# Shaping a minibinder for a HicA family toxin

The target is a type II toxin-antitoxin system HicA family toxin from Enterobacterales.

Target sequence: MKRQHKKTLEAIYRRPVTGTLEWRDFKALMIALGADVDDSAEGSRVAFTLQGQVRVYHRPHPETTMDKGAVNSTRVWLDSMGIKP

Starting binder: QLSPPAKAAAKAKLKKKLAKKAKAKLLKYFDEMYREIKRKYGPNGHGKYIGPFDRIQERYNQQLQREAQ

Folding the sequences together gives this model.
Amino acid sequence: MKRQHKKTLEAIYRRPVTGTLEWRDFKALMIALGADVDDSAEGSRVAFTLQGQVRVYHRPHPETTMDKGAVNSTRVWLDSMGIKP
Amino acid sequence: QLSPPAKAAAKAKLKKKLAKKAKAKLLKYFDEMYREIKRKYGPNGHGKYIGPFDRIQERYNQQLQREAQ
């Protein structure tokens, strides 16, 4: 795992929940973890398929950072799959 | 009788099919909920959508795992 992806994964697990996680870094992490990314849906939807599970996210706009709620939900999801820093 | 590699391949195909169905359902449900929240709350409604949708996604993924076993 590249150093940037490890830093992104560590940020997802940070306490208190970070408000500075860049969407592009999260998306790159998902791709590095083997997720299929469906970014072709109209509007703000992005679907990730990882280890047979699917999650749909709202792409931030005009912000470039993920909502804290989405970061927390992501931590719980990755933890349930054994993906930890 | 299927060999171990053939059984693994068949199971992987089933998982992909189930995930594709779940994705389609979640994308449709996302659109419905997002449209409804925007209609009710305007541009400020984005934060109110995340919690209910997370619970729906969790439920679908739990069902997906059960069906893949």
């Amino acid at each position: 795992m590249k150093r940037q992806h490890k830093k992104t994964l560590e940020a997802i697990y940070r306490r208190p929940v970070t408000g500075t996680l860049e969407w592009r870094d999260f998306k790159a992490l998902m791709i590095a973890l083997g997720a299929d990314v469906d970014d072709s849906a109209e509007g703000s939807r992005v679907a990730f398929t990882l280890q047979g599970q699917v999650r749909v996210y709202h792409r931030p706009h005009p912000e470039t950072t993920m909502d804290k709620g989405a970061v927390n939900s992501t931590r719980v999801w990755l933890d349930s799959m054994g993906i930890k820093p | 009788q299927l060999s171990p590699p053939a059984k693994a391949a068949a199971k992987a195909k089933l998982k992909k099919k189930l995930a594709k169905k779940a994705k389609a359902k979640l994308l449709k449900y996302f659109d419905e909920m997002y449209r409804e929240i925007k209609r009710k709350y305007g541009p400020n409604g984005h934060g109110k959508y995340i919690g209910p949708f997370d619970r729906i996604q969790e439920r679908y993924n739990q069902q997906l795992q059960r069906e893949a076993q």

All structures and binding effects here are model predictions, so experiments might show something different.

## 1. A19L+I37A+N44K

What happens when the binder's helix 1 gains a leucine and loses an isoleucine, and its loop gains a lysine?

Result: Predicted affinity is higher than for the starting binder, making this candidate the incumbent, the design to beat. Binder Ala19 only grazes target Thr49, Gly52 and Val54, whereas leucine packs against all three and Gln53. Positions 37 and 44 make no lasting contact, so fuller packing is a plausible cause, though A19L is not tested alone.

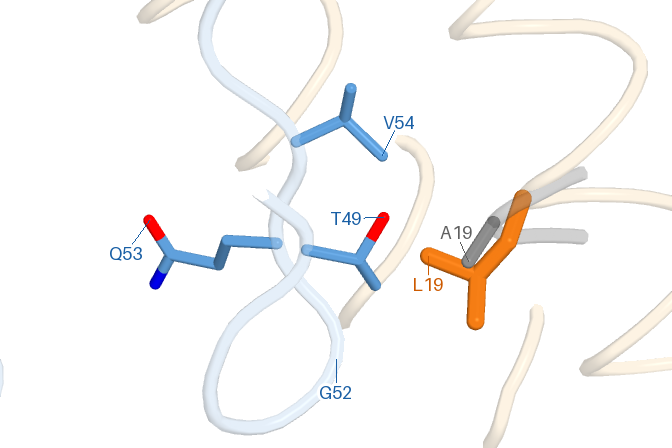
A19L beside target Thr49, Gly52, Gln53 and Val54, with the old side chain gray, the new one orange and target residues blue. Throughout, dashed lines are the polar contacts of just the one model drawn; only those that persist from model to model count as bonds in the text.

## 2. L26R+Q57R+N61S

How do two arginines and a serine fare?

Result: Predicted affinity is much lower, with no reliable bound arrangement. In the incumbent, Leu26 rests on target Val54, while Gln57 and Asn61 in helix 2 hydrogen-bond to the backbone of target Val56 and Val54, respectively. Such bonds need precise reach, which long arginine and short serine may not reproduce.

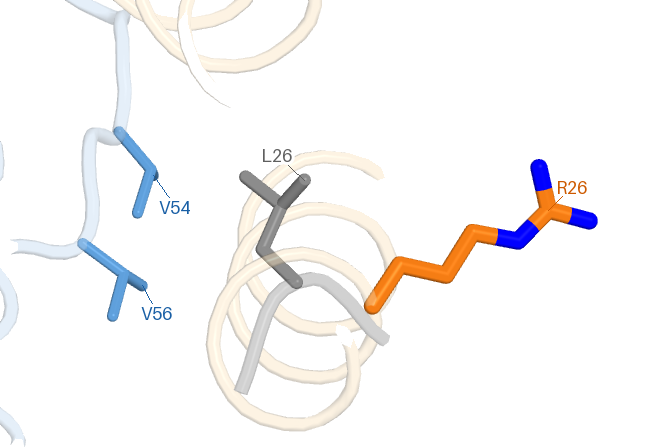
L26R overlaid on the incumbent's pose, with target Val54 and Val56.

## 3. L27Q+Y34K+D54Y

What follows from a more polar helix 1 and a tyrosine in helix 2?

Result: Predicted affinity is about the same, and the incumbent stays. Binder Gln27 gives up packing on target Val56 but hydrogen-bonds to Asp38. Binder Lys34 bonds to target Ser44 instead of His58. Binder Tyr54 exchanges a salt bridge with target Arg55 for packing on Tyr57, Gly69 and Ala70 and a bond to the His58 backbone. Gains and losses may cancel.

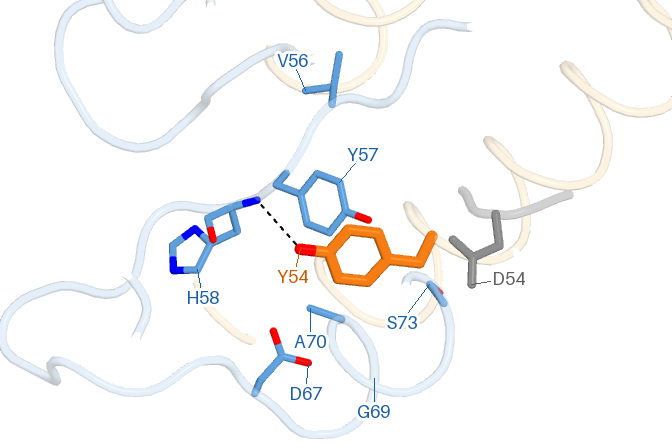
D54Y with target Tyr57, His58, Gly69, Ala70 and their neighbors.

## 4. F53K

How does lysine compare with phenylalanine here in helix 2?

Result: This single mutation leaves predicted affinity far lower and the pose uncertain. Binder Phe53 lies against target Val56, and that nonpolar side chain probably suits an aromatic ring much better than a flexible, charged partner.

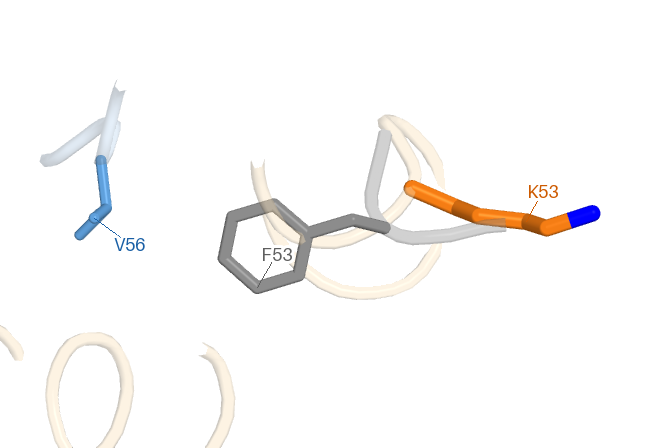
F53K beside target Val56.

## 5. K16A+L19A+I50S

What do three smaller side chains do?

Result: The candidate has much lower predicted affinity. Binder Ala19 barely reaches the patch that leucine covers. Binder Ile50 packs on target Asp67, Gly69 and Ala70; serine bonds to Asp67 but packs only on Gly69. Position 16 has no stable contact either way, and binder Tyr34 loses hold of target His58. Reduced nonpolar packing is a likely cost.

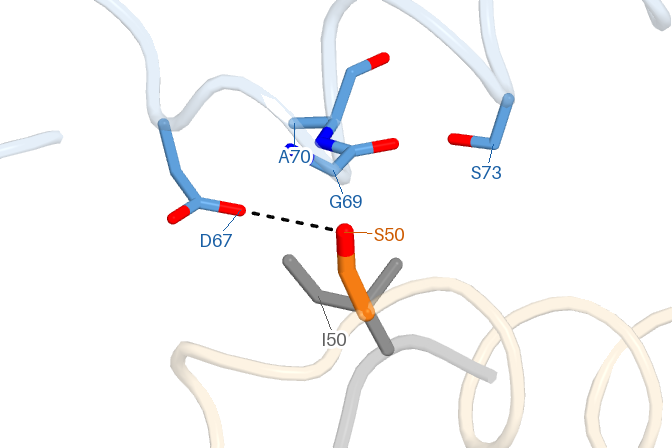
I50S with target Asp67, Gly69, Ala70 and Ser73.

## 6. F30Y

What does adding a hydroxyl to this helix 1 ring do?

Result: Predicted affinity hardly moves, so the binder keeps Phe30. Tyrosine preserves packing on target Arg45, Val56 and His58, loses Tyr57, and hydrogen-bonds to Ser44 and His58. Binder Tyr34 meanwhile loses its own bond to target His58, perhaps offsetting the gain.

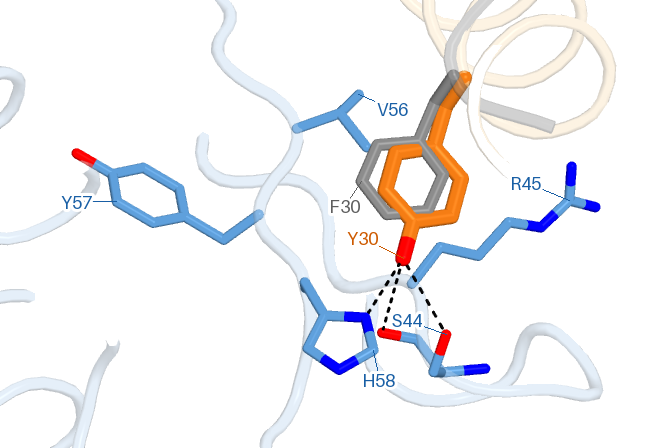
F30Y among target Ser44, Arg45, Val56, Tyr57 and His58.

## 7. F30E+D31Q+N61M

How do glutamate and glutamine in helix 1 combine with methionine in helix 2?

Result: Predicted affinity is far lower, and no dependable pose emerges. The mutations remove the binder's Phe30 ring, the Asp31 charge that pairs with target Arg45, and the Asn61 amide that bonds to target Val54. Any of these losses could contribute.

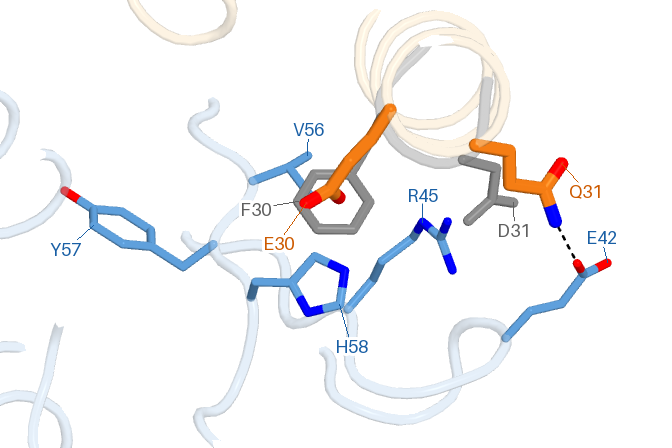
F30E+D31Q with target Glu42, Arg45, Val56, Tyr57 and His58.

## 8. K7A+F30Y+Q57E

What happens when F30Y comes with an alanine and a glutamate?

Result: Together they give much lower predicted affinity and no trustworthy pose. F30Y alone is neutral and binder Lys7 makes no lasting contact, so suspicion falls on Q57E. Glutamate is about glutamine's size but cannot donate a hydrogen bond to the backbone of target Val56.

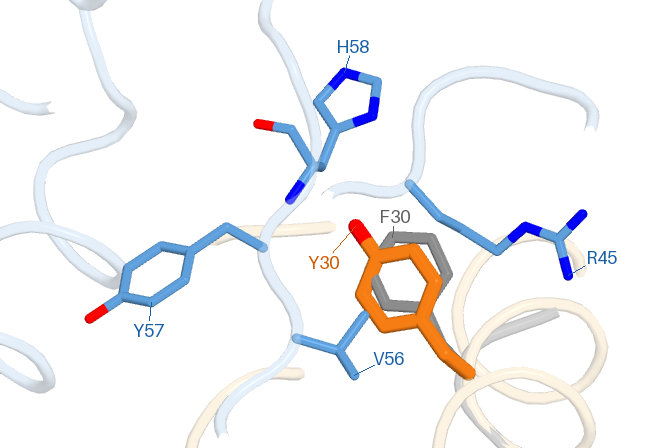
F30Y with target Arg45, Val56, Tyr57 and His58.

## 9. L27K+I50V+Q57S

What comes of a lysine in helix 1 and two shorter side chains in helix 2?

Result: Predicted affinity is much lower, with the binder's placement unresolved. Binder Leu27 packs on target Arg45 and Val56, where lysine could bring like charges together. Binder Val50 offers less packing surface, and Ser57 may fall short of the target backbone. These effects cannot be separated.

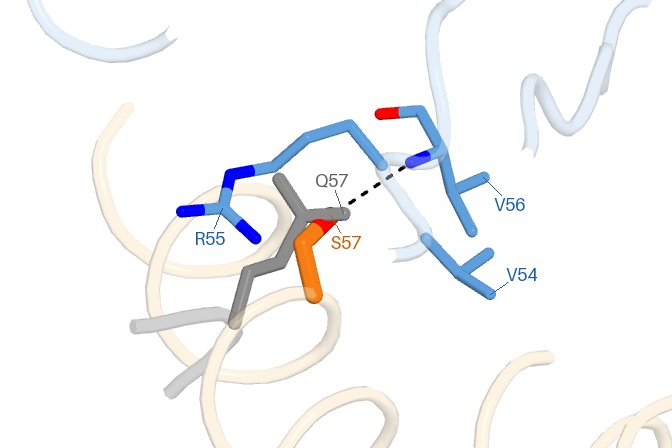
Q57S beside target Val54, Arg55 and Val56.

## 10. L19F+Y49A+L64M

How does the binder respond to gaining one ring, losing another and taking a methionine?

Result: Its predicted affinity is lower. Binder Phe19 packs on target Thr49 and Gly52 but lacks leucine's contacts with Gln53 and Val54, suggesting that shape matters more than bulk. Binder Ala49 loses a glancing contact with target His58, while position 64 stays peripheral. No mutation is isolated.

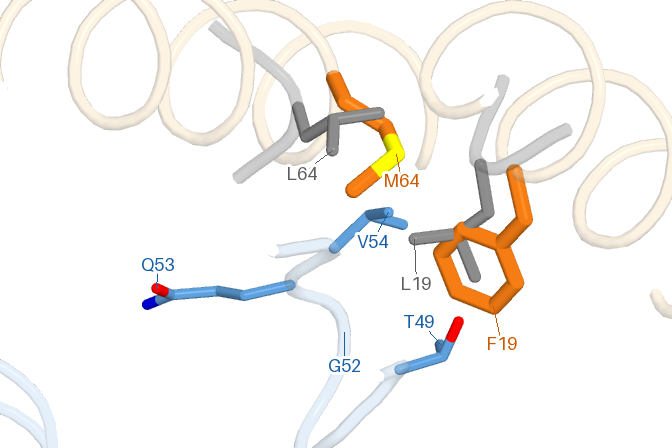
L19F+L64M with target Thr49, Gly52, Gln53 and Val54.

## 11. R35Y+I50P+D54N

What do tyrosine in helix 1 and proline and asparagine in helix 2 bring?

Result: Much lower predicted affinity accompanies a shifted pose. Binder Pro50 loses the packing on target Asp67, Gly69 and Ala70 and may distort its helix. Neutral Asn54 in the binder cannot keep the salt bridge to target Arg55, although binder Glu58 forms one. Position 35 has no regular partner before or after.

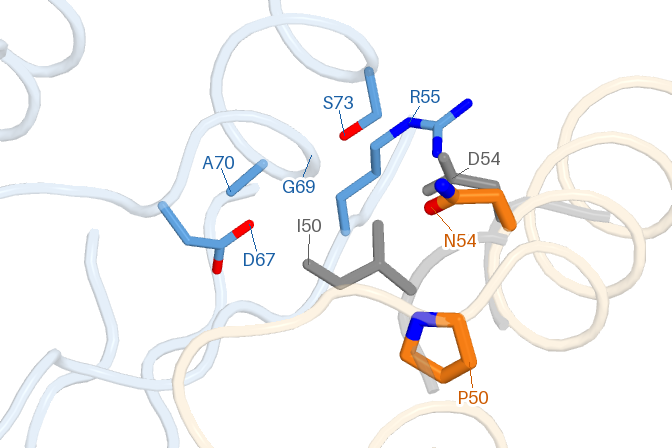
I50P+D54N with target Arg55, Asp67, Gly69, Ala70 and Ser73.

## 12. H46W

How does tryptophan compare with histidine early in helix 2?

Result: Predicted affinity is much higher, and this candidate becomes the incumbent. In the previous incumbent, His46 only brushes target Asp67; tryptophan packs against target His58. Its broad ring probably covers that residue well. Binder Glu58 also gains a salt bridge to target Arg55, while binder Phe30 and Asp31 lose some packing.

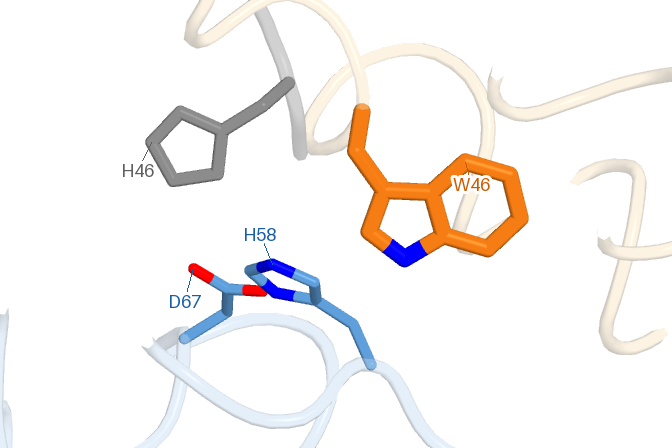
H46W with target His58 and Asp67.

## 13. K15L

What does replacing a helix 1 lysine with leucine do?

Result: Predicted affinity is essentially unchanged, and the mutation is not kept. Neither side chain holds a contact with the target, which may explain the indifference.

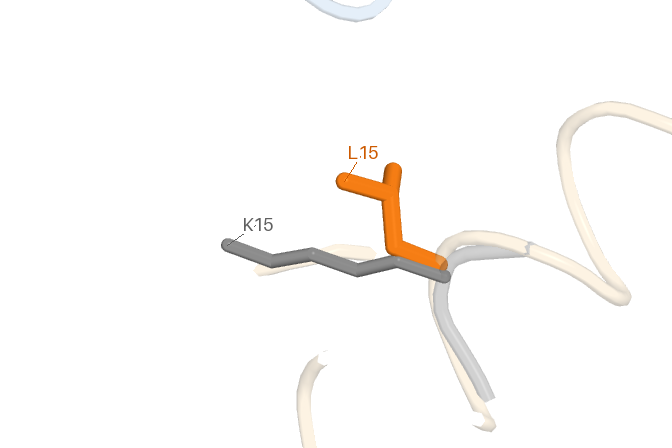
K15L, with no target residue close enough to draw.

## 14. Y34N+F53S+N61I

What happens when two aromatics become small and polar, and an amide becomes nonpolar?

Result: The candidate's predicted affinity is far lower, without a convincing pose. It lacks the Tyr34 ring that meets target Ser44 and His58, and the Phe53 ring that meets target Val56. Its Ile61 side chain cannot hydrogen-bond to the backbone of target Val54. All three changes may matter.

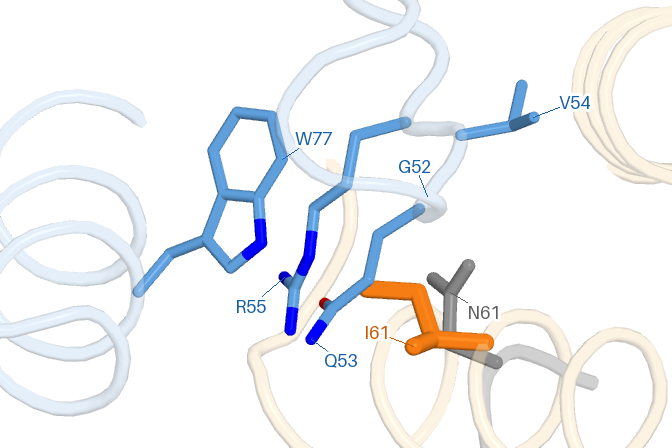
N61I overlaid on the incumbent's pose, with target Gly52, Gln53, Val54, Arg55 and Trp77.

## 15. G47A

What does an extra methyl group in helix 2 do?

Result: Predicted affinity stays about level, so the binder retains Gly47. Alanine generally favors helices, but neither residue engages the target steadily.

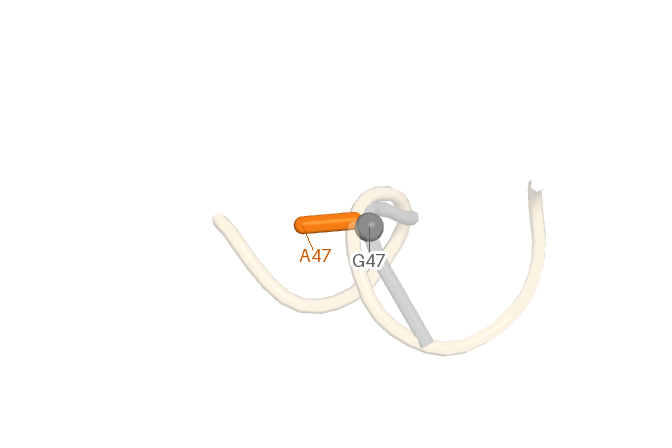
G47A, with no target residue within drawing range.

## 16. K15L+K23E+L64V

How does K15L fare alongside a charge reversal and a shorter side chain?

Result: Predicted affinity is higher, giving a new incumbent. Binder Glu23 still packs on target Ala47 and Val54, but replaces lysine's salt bridge to target Asp38 with a close approach of like charges, normally a penalty. Binder Leu15 and Val64 only skim target Gly52. Elsewhere, binder Gln65 bonds to the backbone of target Gly52, and binder Leu19 and Asn61 gain packing on target Val54 as Leu26 loses it. These adjustments may compensate, but the contacts do not clearly explain the improvement.

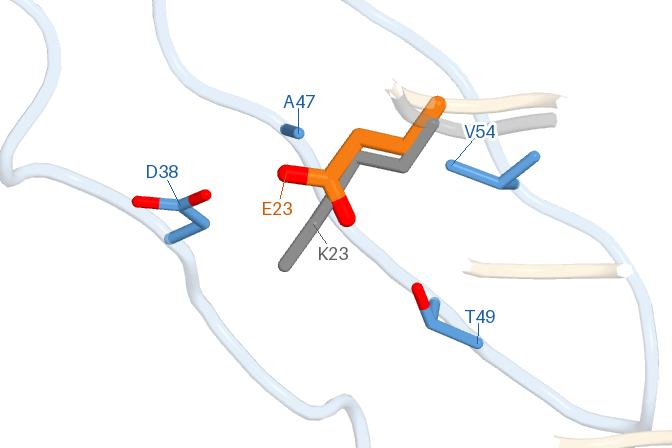
K23E with target Asp38, Ala47, Thr49 and Val54.

## What this target wants from a binder

Candidate 16 is best overall, with much higher predicted affinity than the start. It carries K15L+A19L+K23E+I37A+N44K+H46W+L64V.

Final sequence: QLSPPAKAAAKAKLLKKLLKKAEAKLLKYFDEMYREAKRKYGPKGWGKYIGPFDRIQERYNQQVQREAQ

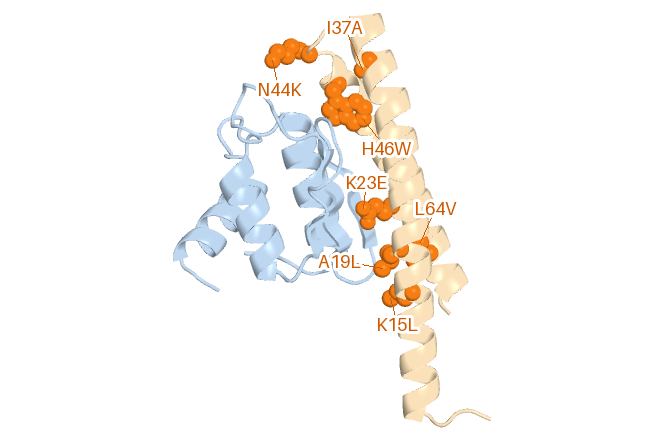
The final complex, with the target pale blue, the binder pale orange and side chains that differ from the start as orange spheres.

The predictions favor nonpolar cover along the target strand from Gln53 to His58. The binder supplies Leu19 at target Val54; Leu27, Phe30 and Phe53 around target Val56; and Tyr34 and Trp46 at target His58. Single mutations give the clearest support to Trp46 and Phe53, and position 30 accepts either phenylalanine or tyrosine. Binder Ile50 extends the packing to target Asp67, Gly69 and Ala70.

The favored designs also keep amides at binder positions 57 and 61 to bond with the strand's backbone, and aspartates at 31 and 54 to pair with target Arg45 and Arg55. Positions 27, 34 and 54 tolerate a joint change that supplies alternative contacts, and the Lys23 salt bridge appears dispensable.

The predictions disfavor lysine at binder position 53. With less certainty, because the mutations come in groups, they also argue against alanine or phenylalanine at 19, glutamate at 30, smaller residues or proline at 50, and replacing either backbone-binding amide.